# Minibinder designs against UPF0213 protein F3I50_16835

The target was UPF0213 protein F3I50_16835, from Gammaproteobacteria.

Target sequence: MSQQWQLYIVRTAKGSLYTGITTDVMRRFDQHQTGRGARALRGKGPLALVFHCDAGDRASASRLEYQVKQLTRQQKLQLVAGQPVSLESWLGITAGD

Starting binder sequence: QRPRREILLVPLDVSPAELERAVRAEAAREGFRVASFRVLREMPSEAHPGMKLFLIQYLPEPQ

Co-folded model of the target and the binder:
Amino acid sequence: MSQQWQLYIVRTAKGSLYTGITTDVMRRFDQHQTGRGARALRGKGPLALVFHCDAGDRASASRLEYQVKQLTRQQKLQLVAGQPVSLESWLGITAGD
Amino acid sequence: QRPRREILLVPLDVSPAELERAVRAEAAREGFRVASFRVLREMPSEAHPGMKLFLIQYLPEPQ
Repeated sequence: MSQQWQLYIVRTAKGSLYTGITTDVMRRFDQHQTGRGARALRGKGPLALVFHCDAGDRASASRLEYQVKQLTRQQKLQLVAGQPVSLESWLGITAGD
Repeated sequence: QRPRREILLVPLDVSPAELERAVRAEAAREGFRVASFRVLREMPSEAHPGMKLFLIQYLPEPQ
């Protein structure tokens, strides 16, 4: 059985959007809040979780992370505003064009 | 409107009223008013002793 991965997006105090994957979004977010997480997020609080979804196994999550990181800021804002249930479907319509 | 999710960091002894205020304040920072909300998960914060994390799902009010 593969372990369930999640993809998430965090917004910094200045409005920057950070994309990551993890098996536990709550624990990872807690790490980011303390500076134990991604170096890019250190000192950028308060942080907000603005999106997360199930992303399947690690390989699927890594592929989705890569695709989301390739989006423009405007496309990420559209993703966050839409709160899609299926990230894969959303990416196929929006980014795969 | 679609349900939205947020993570809140609050004191371990948070009251229901304090939690509701925190939920509404965070939603407002995102530009939303809250029609209803529920707790999906909670856990103690390893990073902030004396605090806990809530994973909240809320339904924004229309408009």

Nothing here was measured experimentally; all structures and binding effects were computational predictions.

## 1. L8V/A35E

Binder L8, on the first strand, and A35, in a loop, had no steady contact with the target. Predicted outcome for L8V/A35E: binding likely tighter than with the starting sequence.

Neither V8 nor E35 engaged the target, and binder H48 drew back from target Q33, so the contacts did not explain the gain. Both swaps were carried into the parent sequence, the best design so far, which was replaced only when another improved on it.

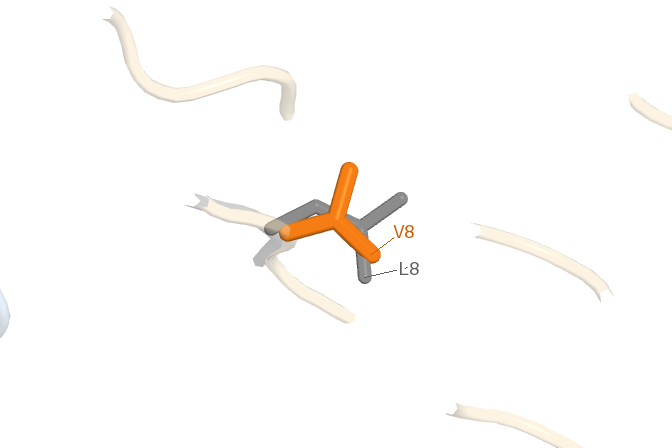
L8V, with the old side chain gray and the new one orange; target residues, blue in close-ups, were too distant to draw. The close-ups each come from a single predicted structure, whose polar contacts are dashed; some don't hold up in repeat predictions, and the text doesn't count them.

## 2. V8L/H48Y

This design restored leucine at binder position 8, which had no steady target contact, and put tyrosine in place of H48, a loop residue that grazed target D30, Q33 and T34. V8L/H48Y on the target: probable impairment, and a large one.

Y48 lay against target Q33 and hydrogen-bonded to its backbone, while L8 stayed out of contact. The added bond did not account for a loss, and either swap could have been responsible. Neither was kept.

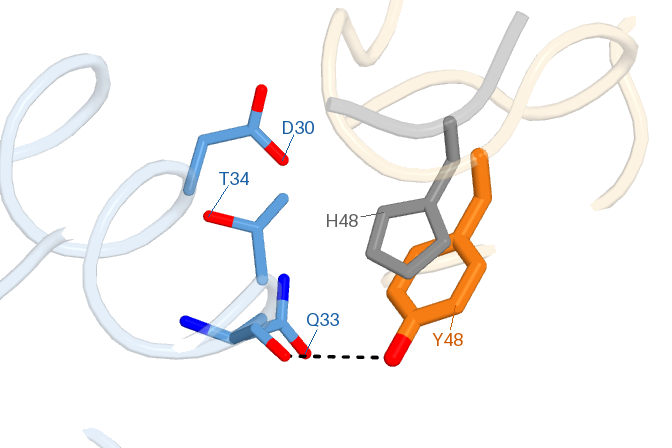
H48Y, with target D30, Q33 and T34.

## 3. R41P/S45T

Binder R41, on the second strand, formed a salt bridge with target D24 and leaned on M26. In the following loop, binder S45 hydrogen-bonded to target D30. The computed binding call for R41P/S45T was a heavy loss.

The binder could no longer be placed reliably on the target. Proline removed both the charge needed for the salt bridge and a backbone NH, so it may also have distorted the strand. Threonine kept a hydroxyl but added a branch, and its share of the loss was unknown.

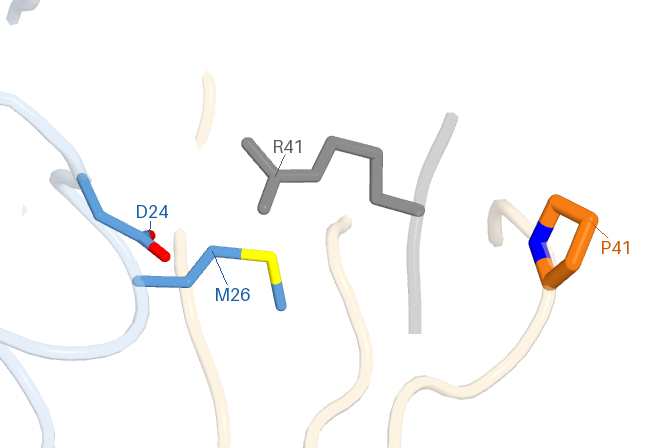
R41P laid onto the parent's pose, with target D24 and M26.

## 4. R5K

Binder R5, on the first strand, rested against target H52. In mutant R5K, predicted target binding was roughly preserved.

K5 rested against the same histidine. Both side chains offer a long aliphatic stem and a positive tip, which apparently sufficed here without arginine's guanidinium group. With no clear gain, the parent sequence retained R5.

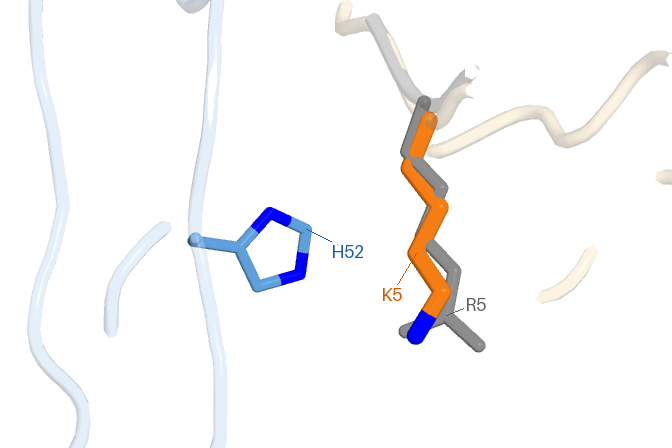
R5K, with target H52.

## 5. R4L

Binder R4, also on the first strand, lay against Q83 in a target loop. The prediction suggested that R4L left affinity for the target far lower.

No dependable bound arrangement emerged. A long, polar side chain may suit the target's glutamine better than a short, branched hydrocarbon does, although the lost positive charge could also have mattered. The swap was dropped.

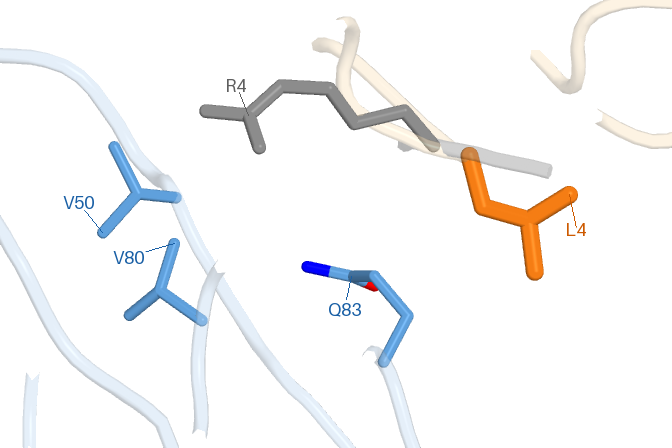
R4L, with target V50, V80 and Q83.

## 6. E30M/L55W

E30, on the binder's helix, formed a salt bridge with target R11, and L55, on its third strand, touched target M26. The binder with E30M/L55W was expected to bind much less avidly than the parent sequence.

Its position on the target was too uncertain to assign contacts. Methionine could not replace the charge pairing, and tryptophan may have been too bulky for the space beside target M26. The design did not separate these effects.

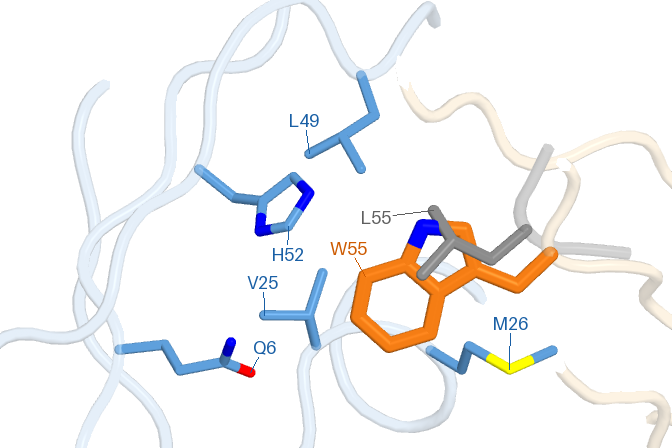
L55W, with target Q6, V25, M26, L49 and H52.

## 7. R29L

R29, on the binder's helix, only brushed target R11. Predicted outcome for R29L: binding likely far looser than with the parent sequence.

L29 had no steady target contact. Removing a positive charge near a target arginine might have seemed helpful, and so faint a contact did not explain the loss. R29 may instead have supported the binder's own helix, perhaps by pairing with nearby glutamates.

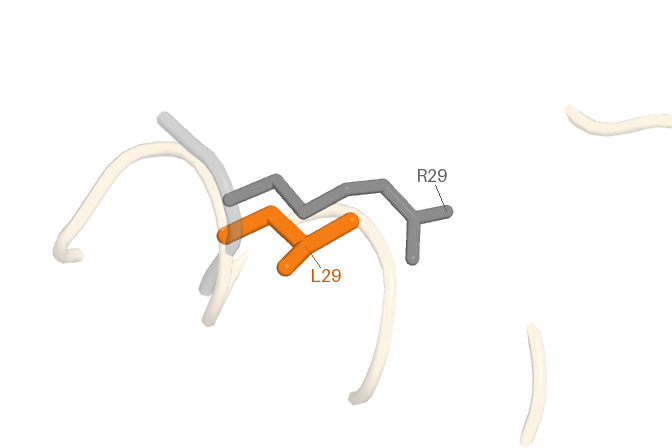
R29L, with no target residue near enough to draw.

## 8. L53D/F54L

On the binder's third strand, L53 sat against target D30, and F54 just reached target M26. L53D/F54L on the target: probable severe impairment.

The model gave no trustworthy placement. Aspartate at position 53 would have put a negative charge beside target D30, making repulsion plausible. Losing the aromatic ring at position 54 might also have loosened the binder's core.

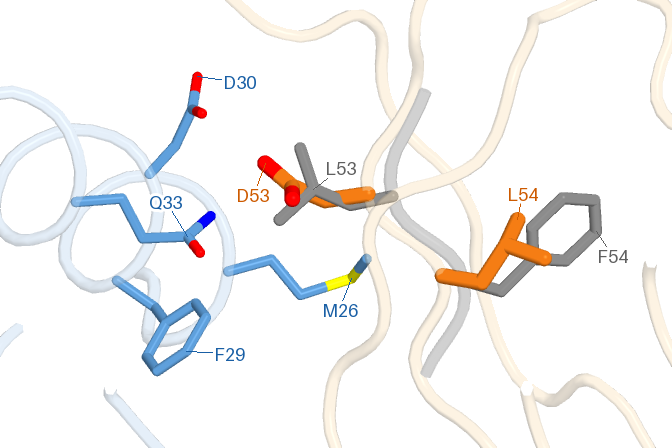
L53D/F54L laid onto the parent's pose, with target M26, F29, D30 and Q33.

## 9. R2E/L53K

R2, in the binder's N-terminal loop, contacted target Q83, while binder L53 met target D30. The computed binding call for R2E/L53K was a large loss.

Lysine could in principle have paired with target D30, but there was no reliable complex to support that idea. Position 53 may need leucine's compact, nonpolar shape more than a complementary charge. Alternatively, the charge reversal at position 2 may have masked any benefit.

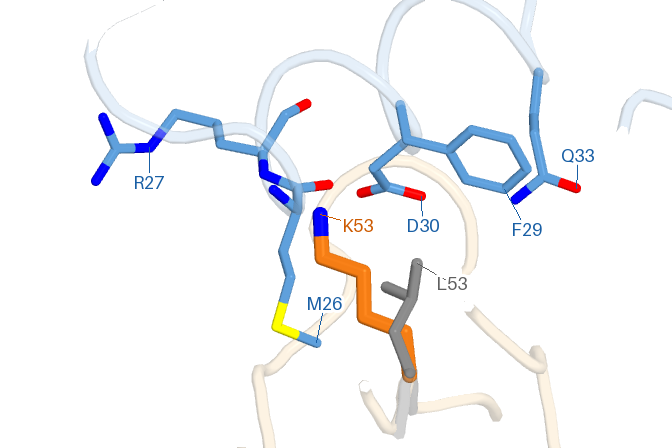
L53K laid onto the parent's pose, with target M26, R27, F29, D30 and Q33.

## 10. R2Y/L53H

Aromatic rings replaced the same two binder residues, R2 beside target Q83 and L53 beside target D30. In mutant R2Y/L53H, predicted target binding was greatly diminished.

Y2 settled against target V85, and H53 touched target F29 and D30 while hydrogen-bonding to D30 and Q33. Binder M43 also met target D30. Binder E46 gained a salt bridge with target R36 but came close to the like charge of D30, and binder I7 lost contact with target M26.

The new polar bonds may not have repaid the cost of shedding water, the repulsion and the lost hydrophobic contact. Neither swap was kept.

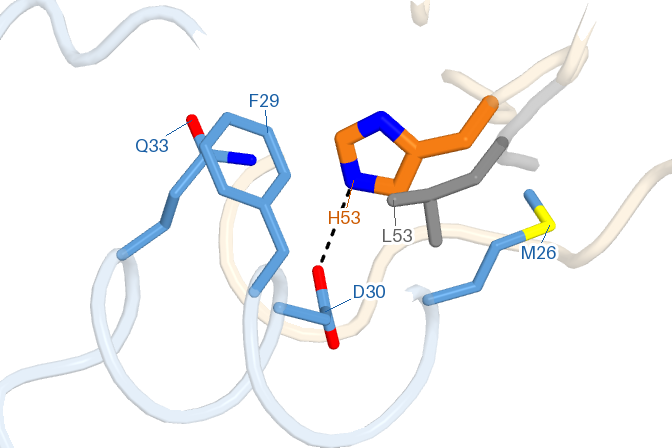
L53H, with target M26, F29, D30 and Q33.

## 11. E26D

E26, on the binder's helix, made only glancing contact with target A48. It appeared from the prediction that E26D left affinity much lower.

D26 had no steady target contact, while binder A47 picked up one with target Q33. These small shifts did not explain the size of the loss. Aspartate keeps the charge but is shorter and less favorable in helices, so the binder's own structure may have suffered.

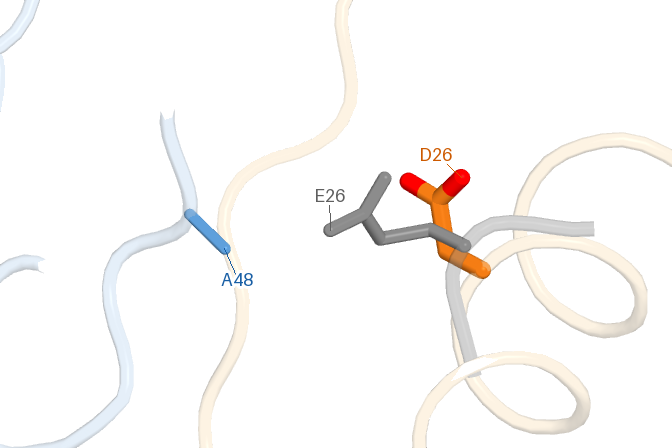
E26D, with target A48.

## 12. R2Y/E30W

Binder R2 lay against target Q83, and binder E30 paired with target R11. The binder with R2Y/E30W was expected to bind far less avidly than the parent sequence.

No convincing bound position was found. Tryptophan can stack against arginine, but nothing suggested that it made up for the salt bridge. R2Y had also been part of design 10, so the loss could not be assigned to E30W alone.

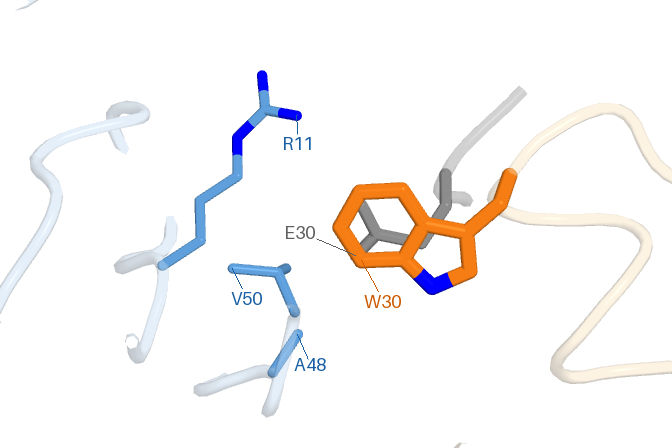
E30W, with target R11, A48 and V50.

## 13. R4L/E46R

Binder R4 touched target Q83, and binder loop residue E46 hydrogen-bonded through its backbone to target D30. Predicted outcome for R4L/E46R: binding likely much looser than with the parent sequence.

The bound geometry was uncertain. R4L alone had done comparable damage in design 5 and could have accounted for this result. An arginine near target D30 did not rescue it, and the effect of E46R by itself remained unknown.

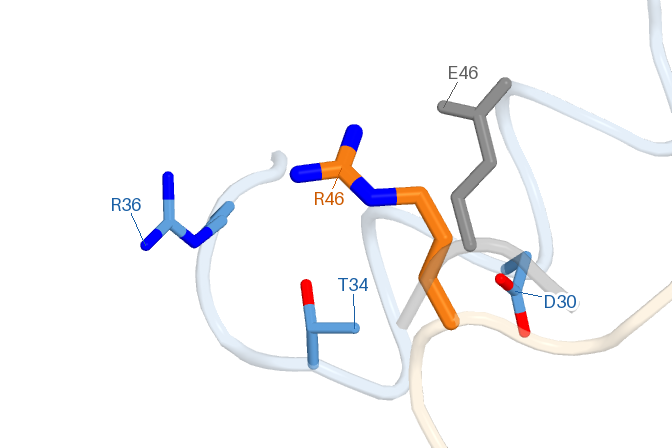
E46R, with target D30, T34 and R36.

## 14. A47K

Binder loop residue A47 made a backbone hydrogen bond to target D30 and touched T34. A47K on the target: probable wash.

K47 kept the backbone bond and extended along target D30, Q31 and T34, but its positive charge came near target R36. The extra contact and the repulsion may have cancelled, or the backbone bond may have been what chiefly mattered. The parent sequence kept A47.

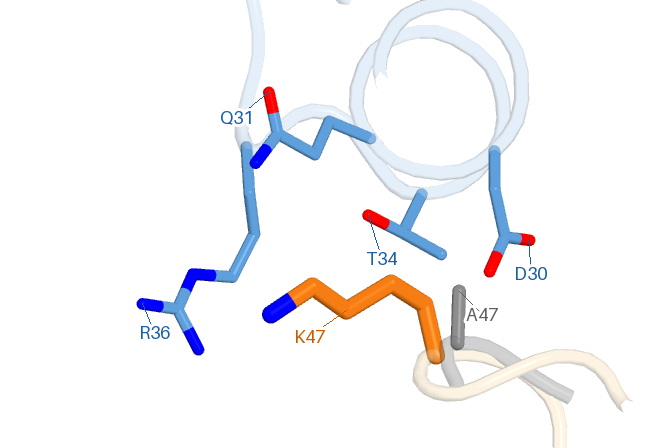
A47K, with target D30, Q31, T34 and R36.

## 15. R5K/E6G

On the binder's first strand, R5 rested against target H52 and E6 skimmed target L49. The computed binding call for R5K/E6G was a steep loss.

The design had no well-defined position on the target. R5K alone had been tolerated, which pointed to E6G as the likelier cause. Glycine's flexibility may have unsettled the strand that presented binder R4, R5 and I7 to the target.

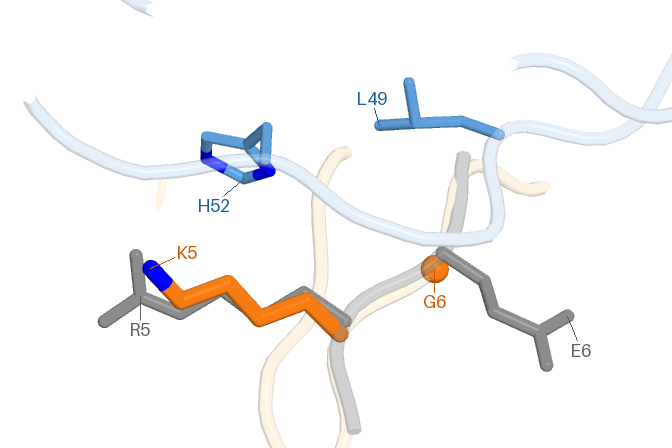
R5K/E6G, with target L49 and H52.

## 16. H48R

Binder loop residue H48 lightly touched target D30, Q33 and T34. In mutant H48R, predicted target binding was enhanced.

R48 settled against target T34, and elsewhere binder R5 gained a hydrogen bond to target H52. Arginine's reach and flexibility may have seated the loop better, and its charge may have suited the nearby target D30, although no salt bridge appeared. H48R joined L8V/A35E in the parent sequence.

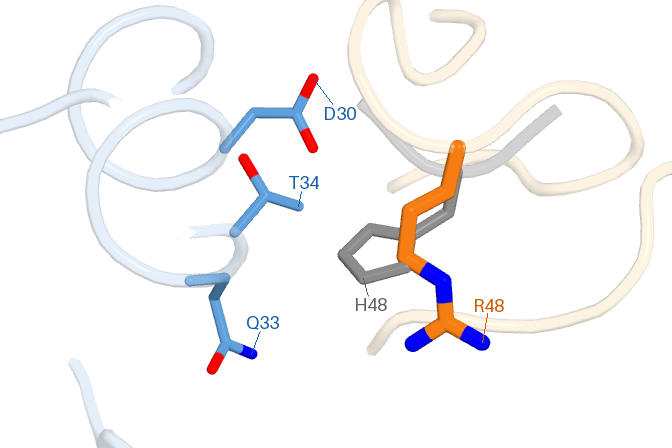
H48R, with target D30, Q33 and T34.

## 17. E6A

Binder E6, on the first strand, had only marginal contact with target L49. The prediction indicated that E6A left affinity far below that of the new parent sequence.

The binder could not be positioned with confidence, and the faint original contact did not explain why. Since alanine fared poorly too, glycine's flexibility was probably not the whole story in design 15. The glutamate may have helped hold the binder's fold or charge balance.

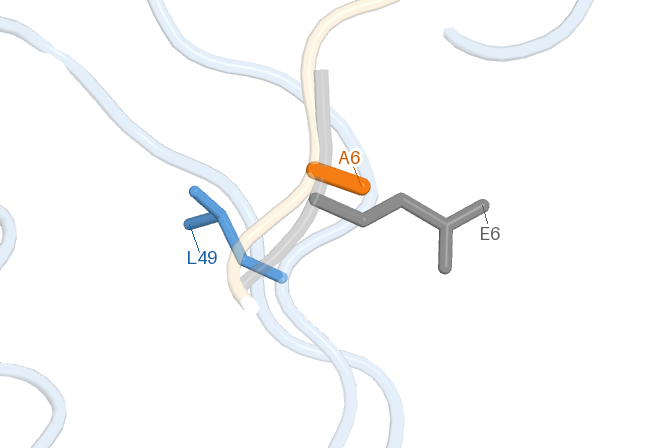
E6A, with target L49.

## 18. E30R/L59I

Binder E30 formed the salt bridge with target R11, while L59, in a binder loop, had no steady target contact. The binder with E30R/L59I was expected to bind much less avidly than the parent sequence.

No credible complex emerged. E30R would have turned attraction to target R11 into repulsion, a reading consistent with the losses in the designs carrying E30M and E30W. A contribution from L59I could not be excluded.

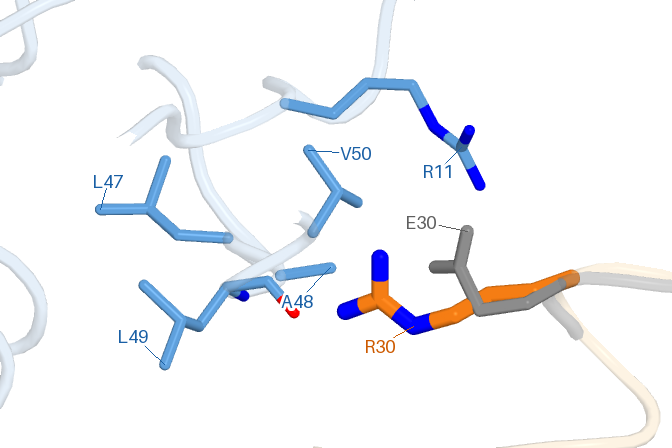
E30R laid onto the parent's pose, with target R11, L47, A48, L49 and V50.

## 19. L53Y/L55E

On the binder's third strand, L53 touched target D30, and L55 lay against target M26 and H52. Predicted outcome for L53Y/L55E: binding likely far looser than with the parent sequence.

The placement was too doubtful to show new contacts. Glutamate would have brought a charge against the nonpolar target M26, and tyrosine may have crowded the target helix around D30. Both swaps were discarded.

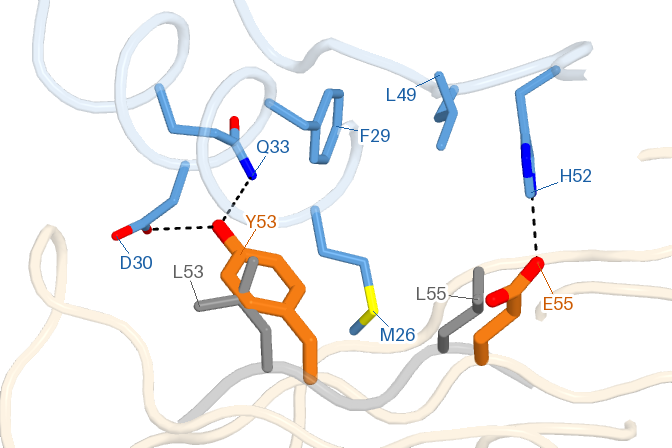
L53Y/L55E, with target M26, F29, D30, Q33, L49 and H52.

## Final sequence

The best design was number 16, carrying L8V/A35E/H48R. It was predicted to bind far better than the starting sequence, and its interface was modelled with confidence.

Final binder sequence: QRPRREIVLVPLDVSPAELERAVRAEAAREGFRVESFRVLREMPSEARPGMKLFLIQYLPEPQ

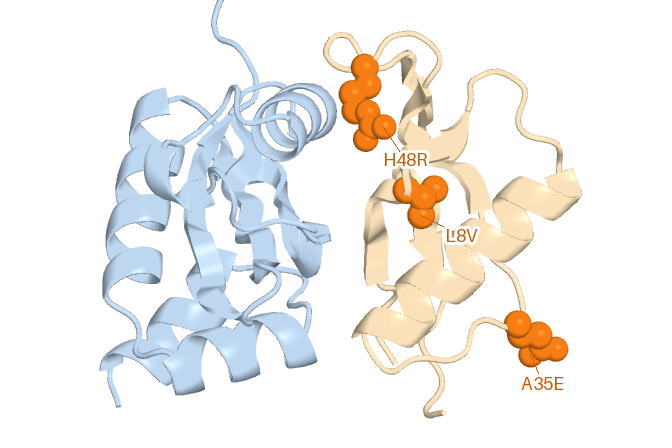
The final complex, with the target pale blue, the binder pale orange and the L8V/A35E/H48R side chains as orange spheres.

## What the predictions favored

The predictions favored nonpolar binder side chains over target M26, F29 and L49. Binder I7 touched all three, M43 and L55 also covered M26, and L53 lay against target D30. I7 and M43 were never swapped. Every design with a charged or aromatic residue at position 53 or 55 fared much worse, though each carried a second swap.

Complementary charges surrounded this patch in the final model: binder E30 with target R11, binder R41 with target D24, and binder E46 with target R27. Target D30 accepted hydrogen bonds from binder S45 and the backbone of E46 and A47. In that binder loop, position 47 tolerated lysine, and position 48 favored arginine, against target T34. On the binder's first strand, position 5 accepted arginine or lysine against target H52, while position 4 strongly preferred arginine to leucine beside target Q83, which binder R2 also touched.

The predictions argued against removing the charge pairs with target R11 and D24, or adding charge or bulk at the two leucines, although that evidence came from paired swaps. They also favored keeping binder E6, E26 and R29, where single swaps were costly despite minimal target contact, and retaining V8 and E35, which helped as a pair without any steady contact.